The target is the glycogen-binding domain-containing protein of the AMP-activated protein kinase type from a Lentisphaerota bacterium: MTILDAKQQKPKRKRITFGIQTDHGSEVFVTGTFNDWDSRRKALRDKKGTGEYAATLLLPAGRHEYKFVVNGNWVIDPANSAWTANEHGSLNSVLAVEQ

The starting binder is an antibody Fv, with a heavy chain (HC) and a light chain (LC): VH: EVQLQQSGPELVKPGASVKMSCKASGYTFIIYYIHWVKQKPGQGLEWIGYILPVPDLTKYNEKFKGKATLTSDKSSSTAYMELSSLTSEDSAVYYCARNITLDYWGQGTLVTVSA VL: DIVMTQSPATLSVTPGDRVSLSCRASQSISNYLHWYRQKSHESPRLLIKYASESMSGIPSRFSGSGSGSDFTLSINSVEPEDVGVYYCQNSYKMRYTFGSGTKLEIK

Here is the predicted structure of the unmutated complex.
Amino acid sequence: MTILDAKQQKPKRKRITFGIQTDHGSEVFVTGTFNDWDSRRKALRDKKGTGEYAATLLLPAGRHEYKFVVNGNWVIDPANSAWTANEHGSLNSVLAVEQ
Amino acid sequence: EVQLQQSGPELVKPGASVKMSCKASGYTFIIYYIHWVKQKPGQGLEWIGYILPVPDLTKYNEKFKGKATLTSDKSSSTAYMELSSLTSEDSAVYYCARNITLDYWGQGTLVTVSA
Amino acid sequence: DIVMTQSPATLSVTPGDRVSLSCRASQSISNYLHWYRQKSHESPRLLIKYASESMSGIPSRFSGSGSGSDFTLSINSVEPEDVGVYYCQNSYKMRYTFGSGTKLEIK
């Protein structure tokens, strides 16, 4: 059984990096369908101290909706042109992970 | 220190247009909504609409469709509102405000429409 | 549009009084109700968001309550600096409407 054969037995997850530029010293999270909209589950880190916050998640193939939570404020991803309206009348960013 | 600095007062004639500005500082402009709110002298507050600078998305109060046009310039962190076909009913103070919950407000721009 | 009805229109009080300002929505708006105070010659200031969440720096004498269509702003001991016009505002479905305001004044 090859590594390729093992990967085909369950939905593959892909490394997806979320990033946002905002003020130094901010508290930044990513939330979405992949974590049941838990606003504090996955923190982004500004490793260089330049305001470039990032984190990498393993996501299965398919459509995901998400937002960033920046200092408690829910915002869409400004680097992602894909979005949809949500049930609250605001926007969610949309990510399609290919198989 | 979040600040929204609005352009100065305007005295204009009926039928003309006016374009006012709202310059943001102290936060990441492109990720927050900017709303515009009208207040006639001695009266209450009336929501005009919003712009989200990225993806440059607008929504208007139906009453102001065709009256107000909202734009932004991401490079200067400035939102704009243009009012067209001015009448005396457009004489008011116009505020810009930030975020889904309008947590920061500009100082207002007075527009006076006079013959 | 969702109509926001505030009562009373004017509230004349003595410092130290406990007061309640009413705001009623024409349909359920869940907790998408926010309160602002506008002092004379100033921009509005957000006091309470989402019916009951106090903004940083707002005195503890201010509190909000309610959900659905009936909301209350309470001031448990009015101070002279509290004079101004109080607006409730709905943001349900990102459609923004303001109430007509309650003017709070000192006798």

Numbering runs sequentially along each chain, and residues without an HC or LC label belong to the target. The site combines strand residues I20, Q21, K67, V70, N73, W74, V75, W83, G89, S90 and L91 with loop residues T22, D23, G72, I76, P78, E87 and H88. At the start, CDR-H1 lies near T22, V75 and P78, CDR-H2 reaches W83 and L91, and HC N99 in CDR-H3 hydrogen-bonds to N73. The LC meets the stretch from E87 to S90.

Every structure and effect described here is computed, not measured. Each design is compared with the working design, the best so far, which is initially the starting Fv.

With HC Y32L and HC P55Y, predicted binding gets worse. HC Y32 in CDR-H1 packs against N73, and HC P55 in CDR-H2 against W83, but the variant cannot be placed reliably. Leucine gives up a flat ring, while tyrosine swaps a compact, backbone-restraining residue for a bulky one. Either could be costly, and neither is kept.

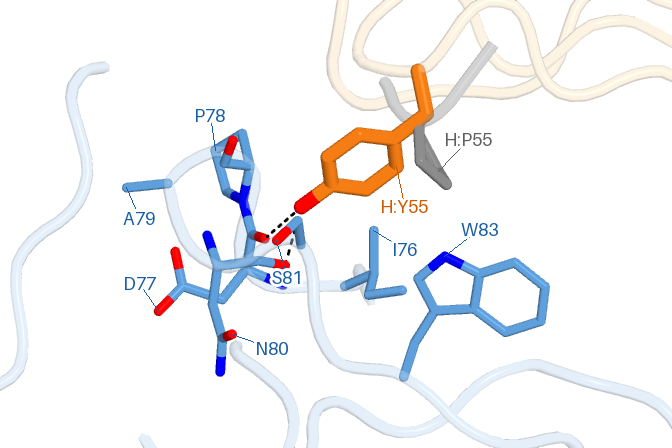
HC P55Y near I76, P78 and W83, with the old side chain gray, the new one orange and target residues blue. In every panel, a dashed line is a polar contact in that particular model; some don't hold up in repeat predictions, and the text doesn't count them.

Here HC Y27F with LC Y32W lowers predicted binding. HC Y27 in CDR-H1 only grazes D23, whereas LC Y32 in CDR-L1 hydrogen-bonds to H88. Both replacements stay aromatic but remove a hydroxyl. With no dependable model of the new complex, the loss cannot be assigned to either, and the working design stands.

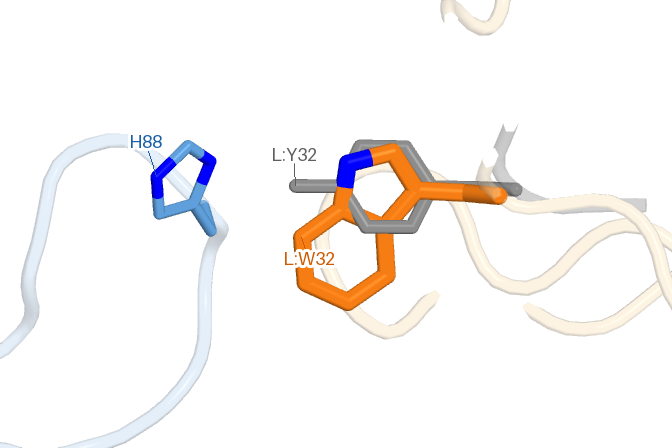
LC Y32W beside H88.

Against the working design, the HC I30F and HC D103E variant ranks far lower for predicted binding. Beforehand, HC I30 in CDR-H1 rests on P78, and HC D103 in CDR-H3 brushes N73. The new arrangement is uncertain. A rigid phenyl ring may crowd the surface, or the longer acid may disturb CDR-H3. Both are dropped.

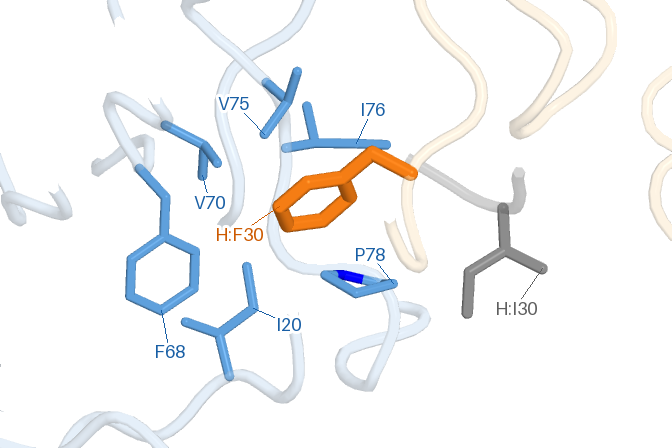
HC I30F among I20, V70, V75 and P78.

For the variant carrying HC Y27W and HC I100Q, predicted affinity is higher. HC W27 skims D23 just as the tyrosine does. In CDR-H3, HC I100 lightly touches W74, and glutamine extends that faint contact to K67 and S90. An amide may suit these partly polar surroundings, though such weak contacts explain little. The pair enters the working design.

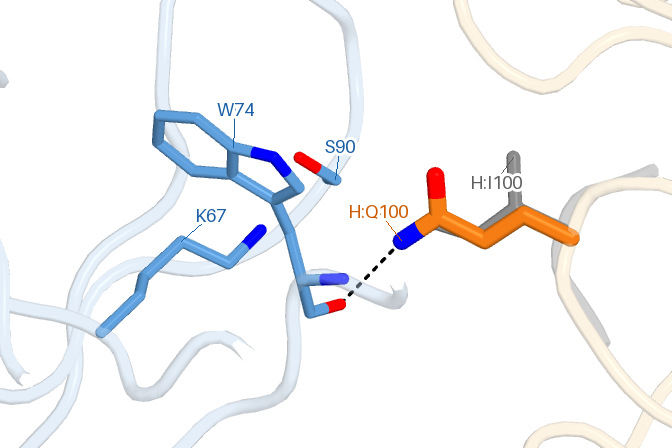
HC I100Q with K67, W74 and S90.

The thing to know about HC T28R with HC P55S is that it greatly weakens the modelled interaction. In the working design, HC T28 in CDR-H1 hydrogen-bonds to T22 and D23, and HC P55 packs on W83 and L91. No trustworthy pose emerges afterwards. Arginine may be too long for threonine's close-range bonds despite the nearby acid, and serine offers little nonpolar surface. Neither stays.

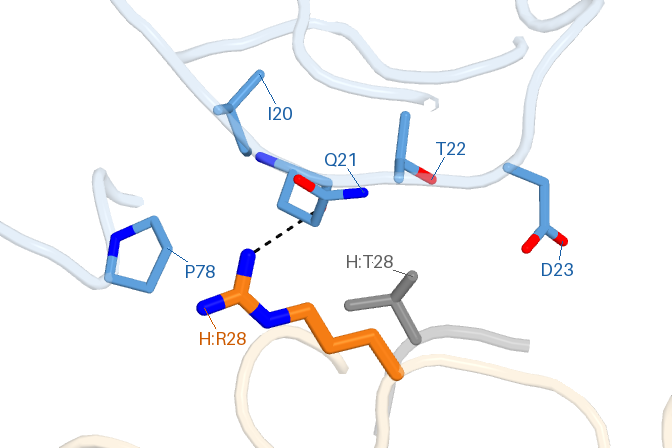
HC T28R near Q21, T22 and D23.

When it comes to HC I31Y and HC Y33H, both in CDR-H1, predicted binding gets much worse. HC I31 sits against the hydrophobic patch of V70, V75 and P78, while HC Y33 just reaches S90 and L91. The variant's position is unresolved. Tyrosine could be too large for the patch, or histidine a poor substitute for the larger ring. The working design is unchanged.

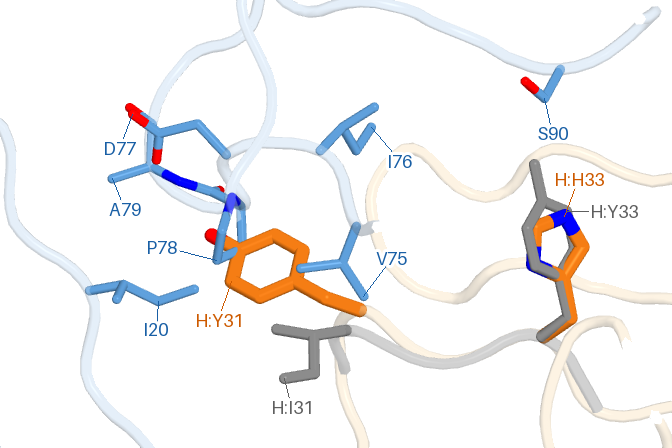
HC I31Y and HC Y33H laid onto the earlier design's pose, with I20, V75, P78 and S90.

Here LC K93Y with LC M94Q sharply lowers predicted binding. In CDR-L3, LC K93 hydrogen-bonds to the E87 backbone and lies against H88, while LC M94 covers G89 and S90. The variant finds no convincing placement. Tyrosine lacks lysine's flexible reach, and glutamine makes a nonpolar contact polar, so both plausibly disturb this edge. They are discarded.

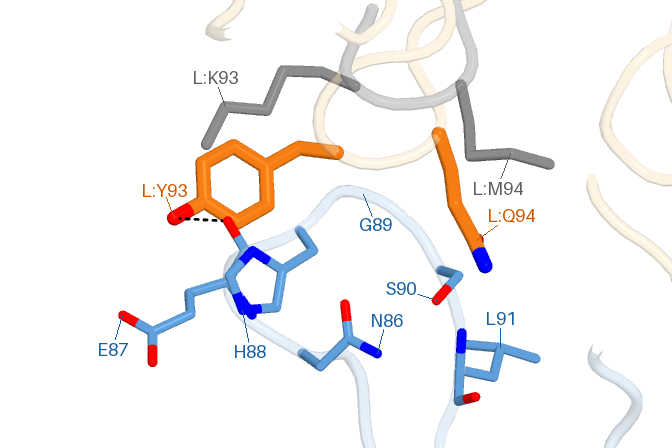
LC K93Y and LC M94Q beside E87, H88, G89 and S90.

Compared with the working design, HC G26D with HC Y33S ranks lower for predicted binding. HC G26 in CDR-H1 hardly meets D23, but aspartate presses against it, bringing like charges together. HC S33 loses tyrosine's light contact with S90 and L91. HC W27 gains packing on Q21 and T22, and HC I31 on I20, yet HC T28 loses hydrogen bonds and HC P55 leaves L91. Repulsion is a likely contributor, and the pair is set aside.

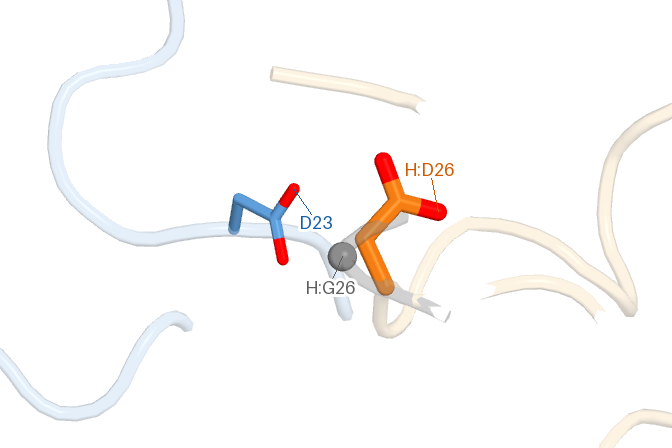
HC G26D next to D23.

The variant with HC I31L and LC M94K has far lower predicted affinity. The original side chains cover V70, V75 and P78, and G89 and S90, respectively, and their new contacts cannot be read reliably. Leucine preserves hydrophobic character, whereas lysine introduces a charge. That makes lysine the likelier culprit, although the pairing cannot prove it. This design is not adopted.

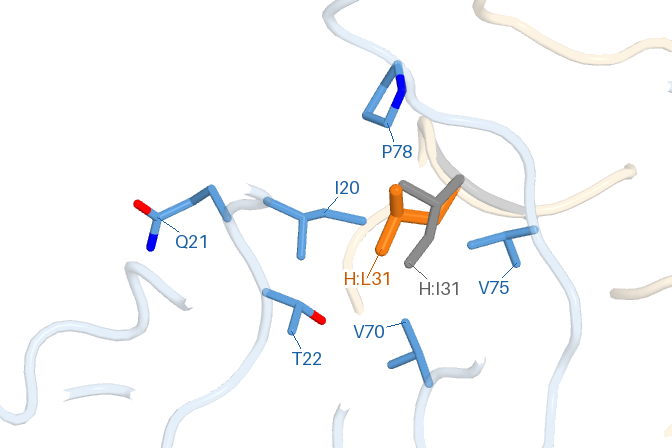
HC I31L among I20, V70, V75 and P78.

What matters about HC T28D with HC V54I is that it greatly weakens the modelled interaction. HC T28 bonds to T22 and D23, and HC V54 in CDR-H2 packs on P78. The resulting complex is too uncertain to interpret. Aspartate would again put negative charge near D23, while isoleucine adds bulk at an existing contact. Neither is retained.

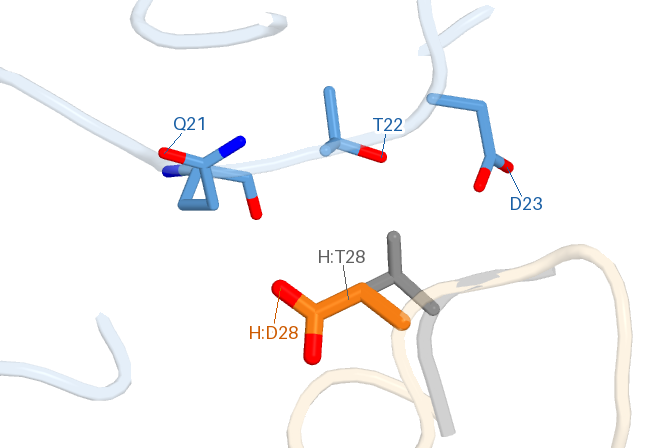
HC T28D laid onto the earlier design's pose, with Q21, T22 and D23.

With HC T28S and LC K93N, predicted binding gets worse. Serine keeps the hydrogen bond and packing with T22, but only the backbone bond to D23 survives. The shorter LC N93 loses the bond to E87 and merely grazes E87, H88 and G89. HC Y32 picks up V75 as HC P55 loses L91. Thinner contacts at both replaced positions may explain the decline, and the working design stays.

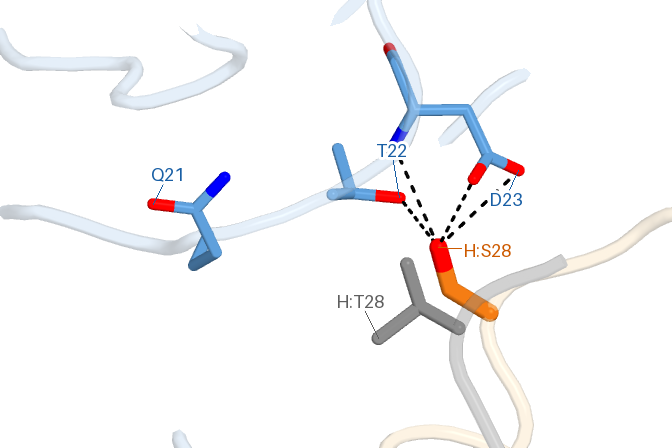
HC T28S with Q21, T22 and D23.

Here HC I31L with HC I34M raises predicted binding. Leucine keeps V75 and P78 but trades V70 for I20, perhaps because its branch lies farther from the backbone. HC position 34, in CDR-H1, makes no lasting target contact with either side chain, so any effect there is probably indirect. Both join the working design. Leucine's acceptance here strengthens the earlier suspicion of LC M94K.

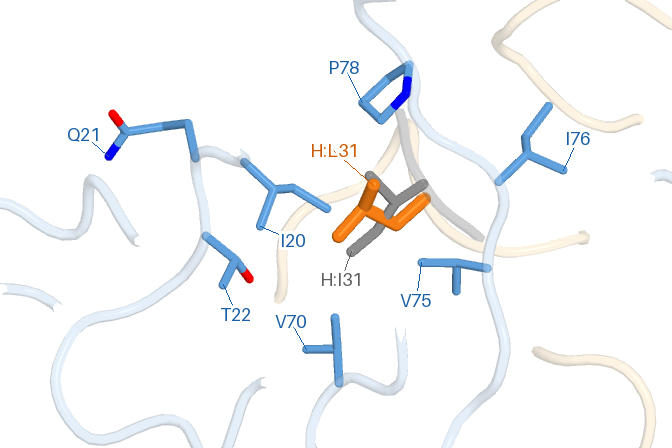
HC I31L beside I20, V70, V75 and P78.

Benchmarked against the working design, HC G26R with LC Y32W ranks far higher for predicted binding. LC W32 exchanges a hydrogen bond to H88 for packing, which suits its broad ring. HC R26 has no stable target contact, so a salt bridge to D23 cannot be claimed. Nearby, HC W27 settles onto Q21, T22 and D23, while HC T28 lets go of T22. Both replacements are carried forward. LC Y32W fared worse alongside HC Y27F in the starting Fv, so its partners and background evidently matter.

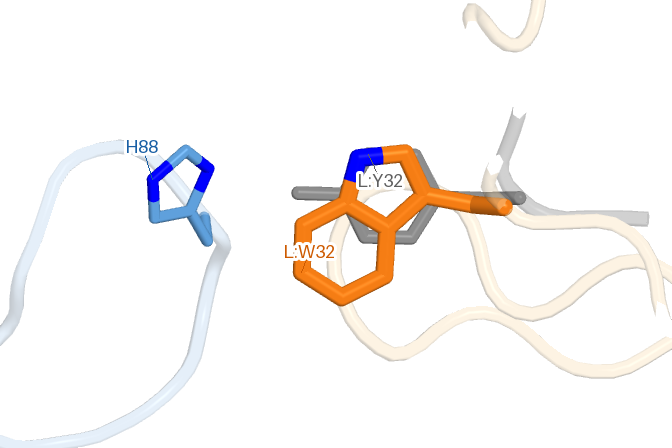
LC Y32W against H88.

For HC L31I with HC P55I, predicted affinity is far lower. Restoring isoleucine at HC position 31 keeps V75 and P78 but loses I20, and HC I55 holds W83 without L91. HC V54 gains I76, but packing disappears between HC W27 and Q21, HC L57 and W83, and HC N99 and N73. Such scattered losses suggest a shifted fit, and the pair is rejected.

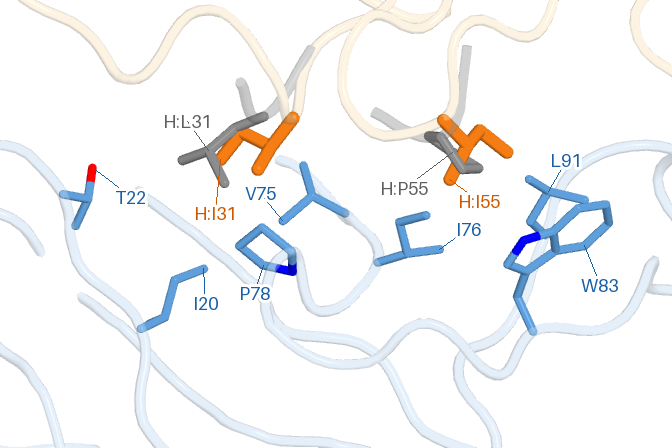
HC L31I and HC P55I with I20, V75, P78, W83 and L91.

The point about HC Y33L with LC W32Y is that it greatly weakens the modelled interaction. Leucine loses the light touch on S90 and L91, and the restored LC tyrosine only brushes H88. HC L52 gains I76, while HC P55 loses L91. This fits a benefit from tryptophan, but every design replacing HC Y33 also fares worse, so the cause remains open. Neither is kept.

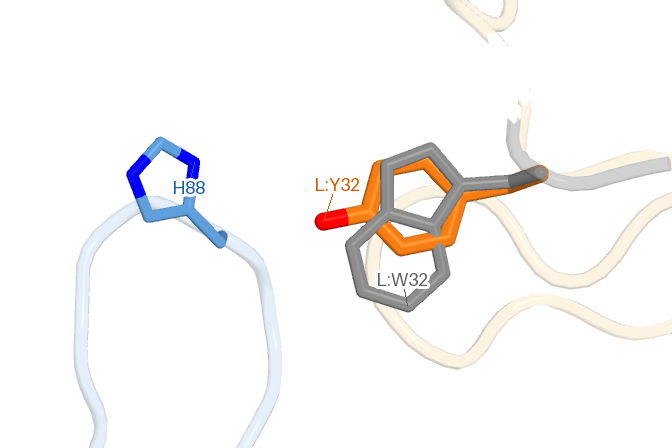
LC W32Y beside H88.

The best design overall carries HC G26R, Y27W, I31L, I34M and I100Q, plus LC Y32W. Its predicted binding is far better than the start's, and its interface is modelled with confidence: VH: EVQLQQSGPELVKPGASVKMSCKASRWTFILYYMHWVKQKPGQGLEWIGYILPVPDLTKYNEKFKGKATLTSDKSSSTAYMELSSLTSEDSAVYYCARNQTLDYWGQGTLVTVSA VL: DIVMTQSPATLSVTPGDRVSLSCRASQSISNWLHWYRQKSHESPRLLIKYASESMSGIPSRFSGSGSGSDFTLSINSVEPEDVGVYYCQNSYKMRYTFGSGTKLEIK

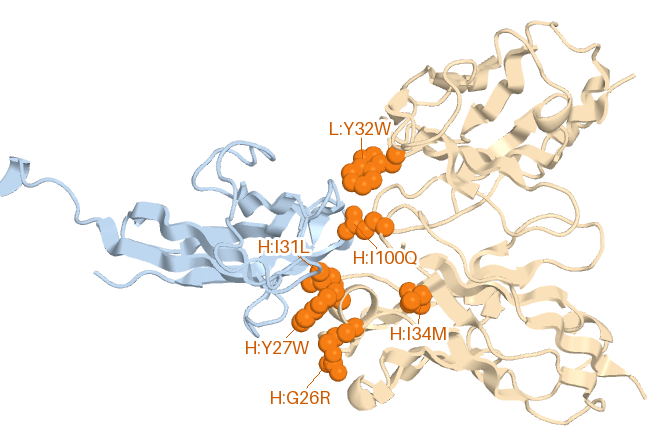
The whole final complex, with the target pale blue, the binder pale orange and side chains that differ from the start as orange spheres.

For this target, the predictions favor aliphatic side chains on the patch around I20, V75 and P78, supplied by HC I30, HC L31 and HC V54. They favor compact HC P55 and hydrophobic HC L57 against W83 and L91. Broad aromatic rings suit the flanks, with HC W27 over Q21 to D23 and LC W32 on H88. At N73, HC Y32 provides packing and HC N99 a hydrogen-bonding amide. The E87 to S90 stretch is best served by long, flexible LC K93 and nonpolar LC M94.

The predictions argue against acids near D23, large rings at HC positions 30 and 31, polar or charged residues at LC position 94, and replacing HC T28, HC Y33 or HC P55. Because every replacement is tried with a partner, these preferences are inferences from combinations, and the best-supported choice is to keep the favored pairs together.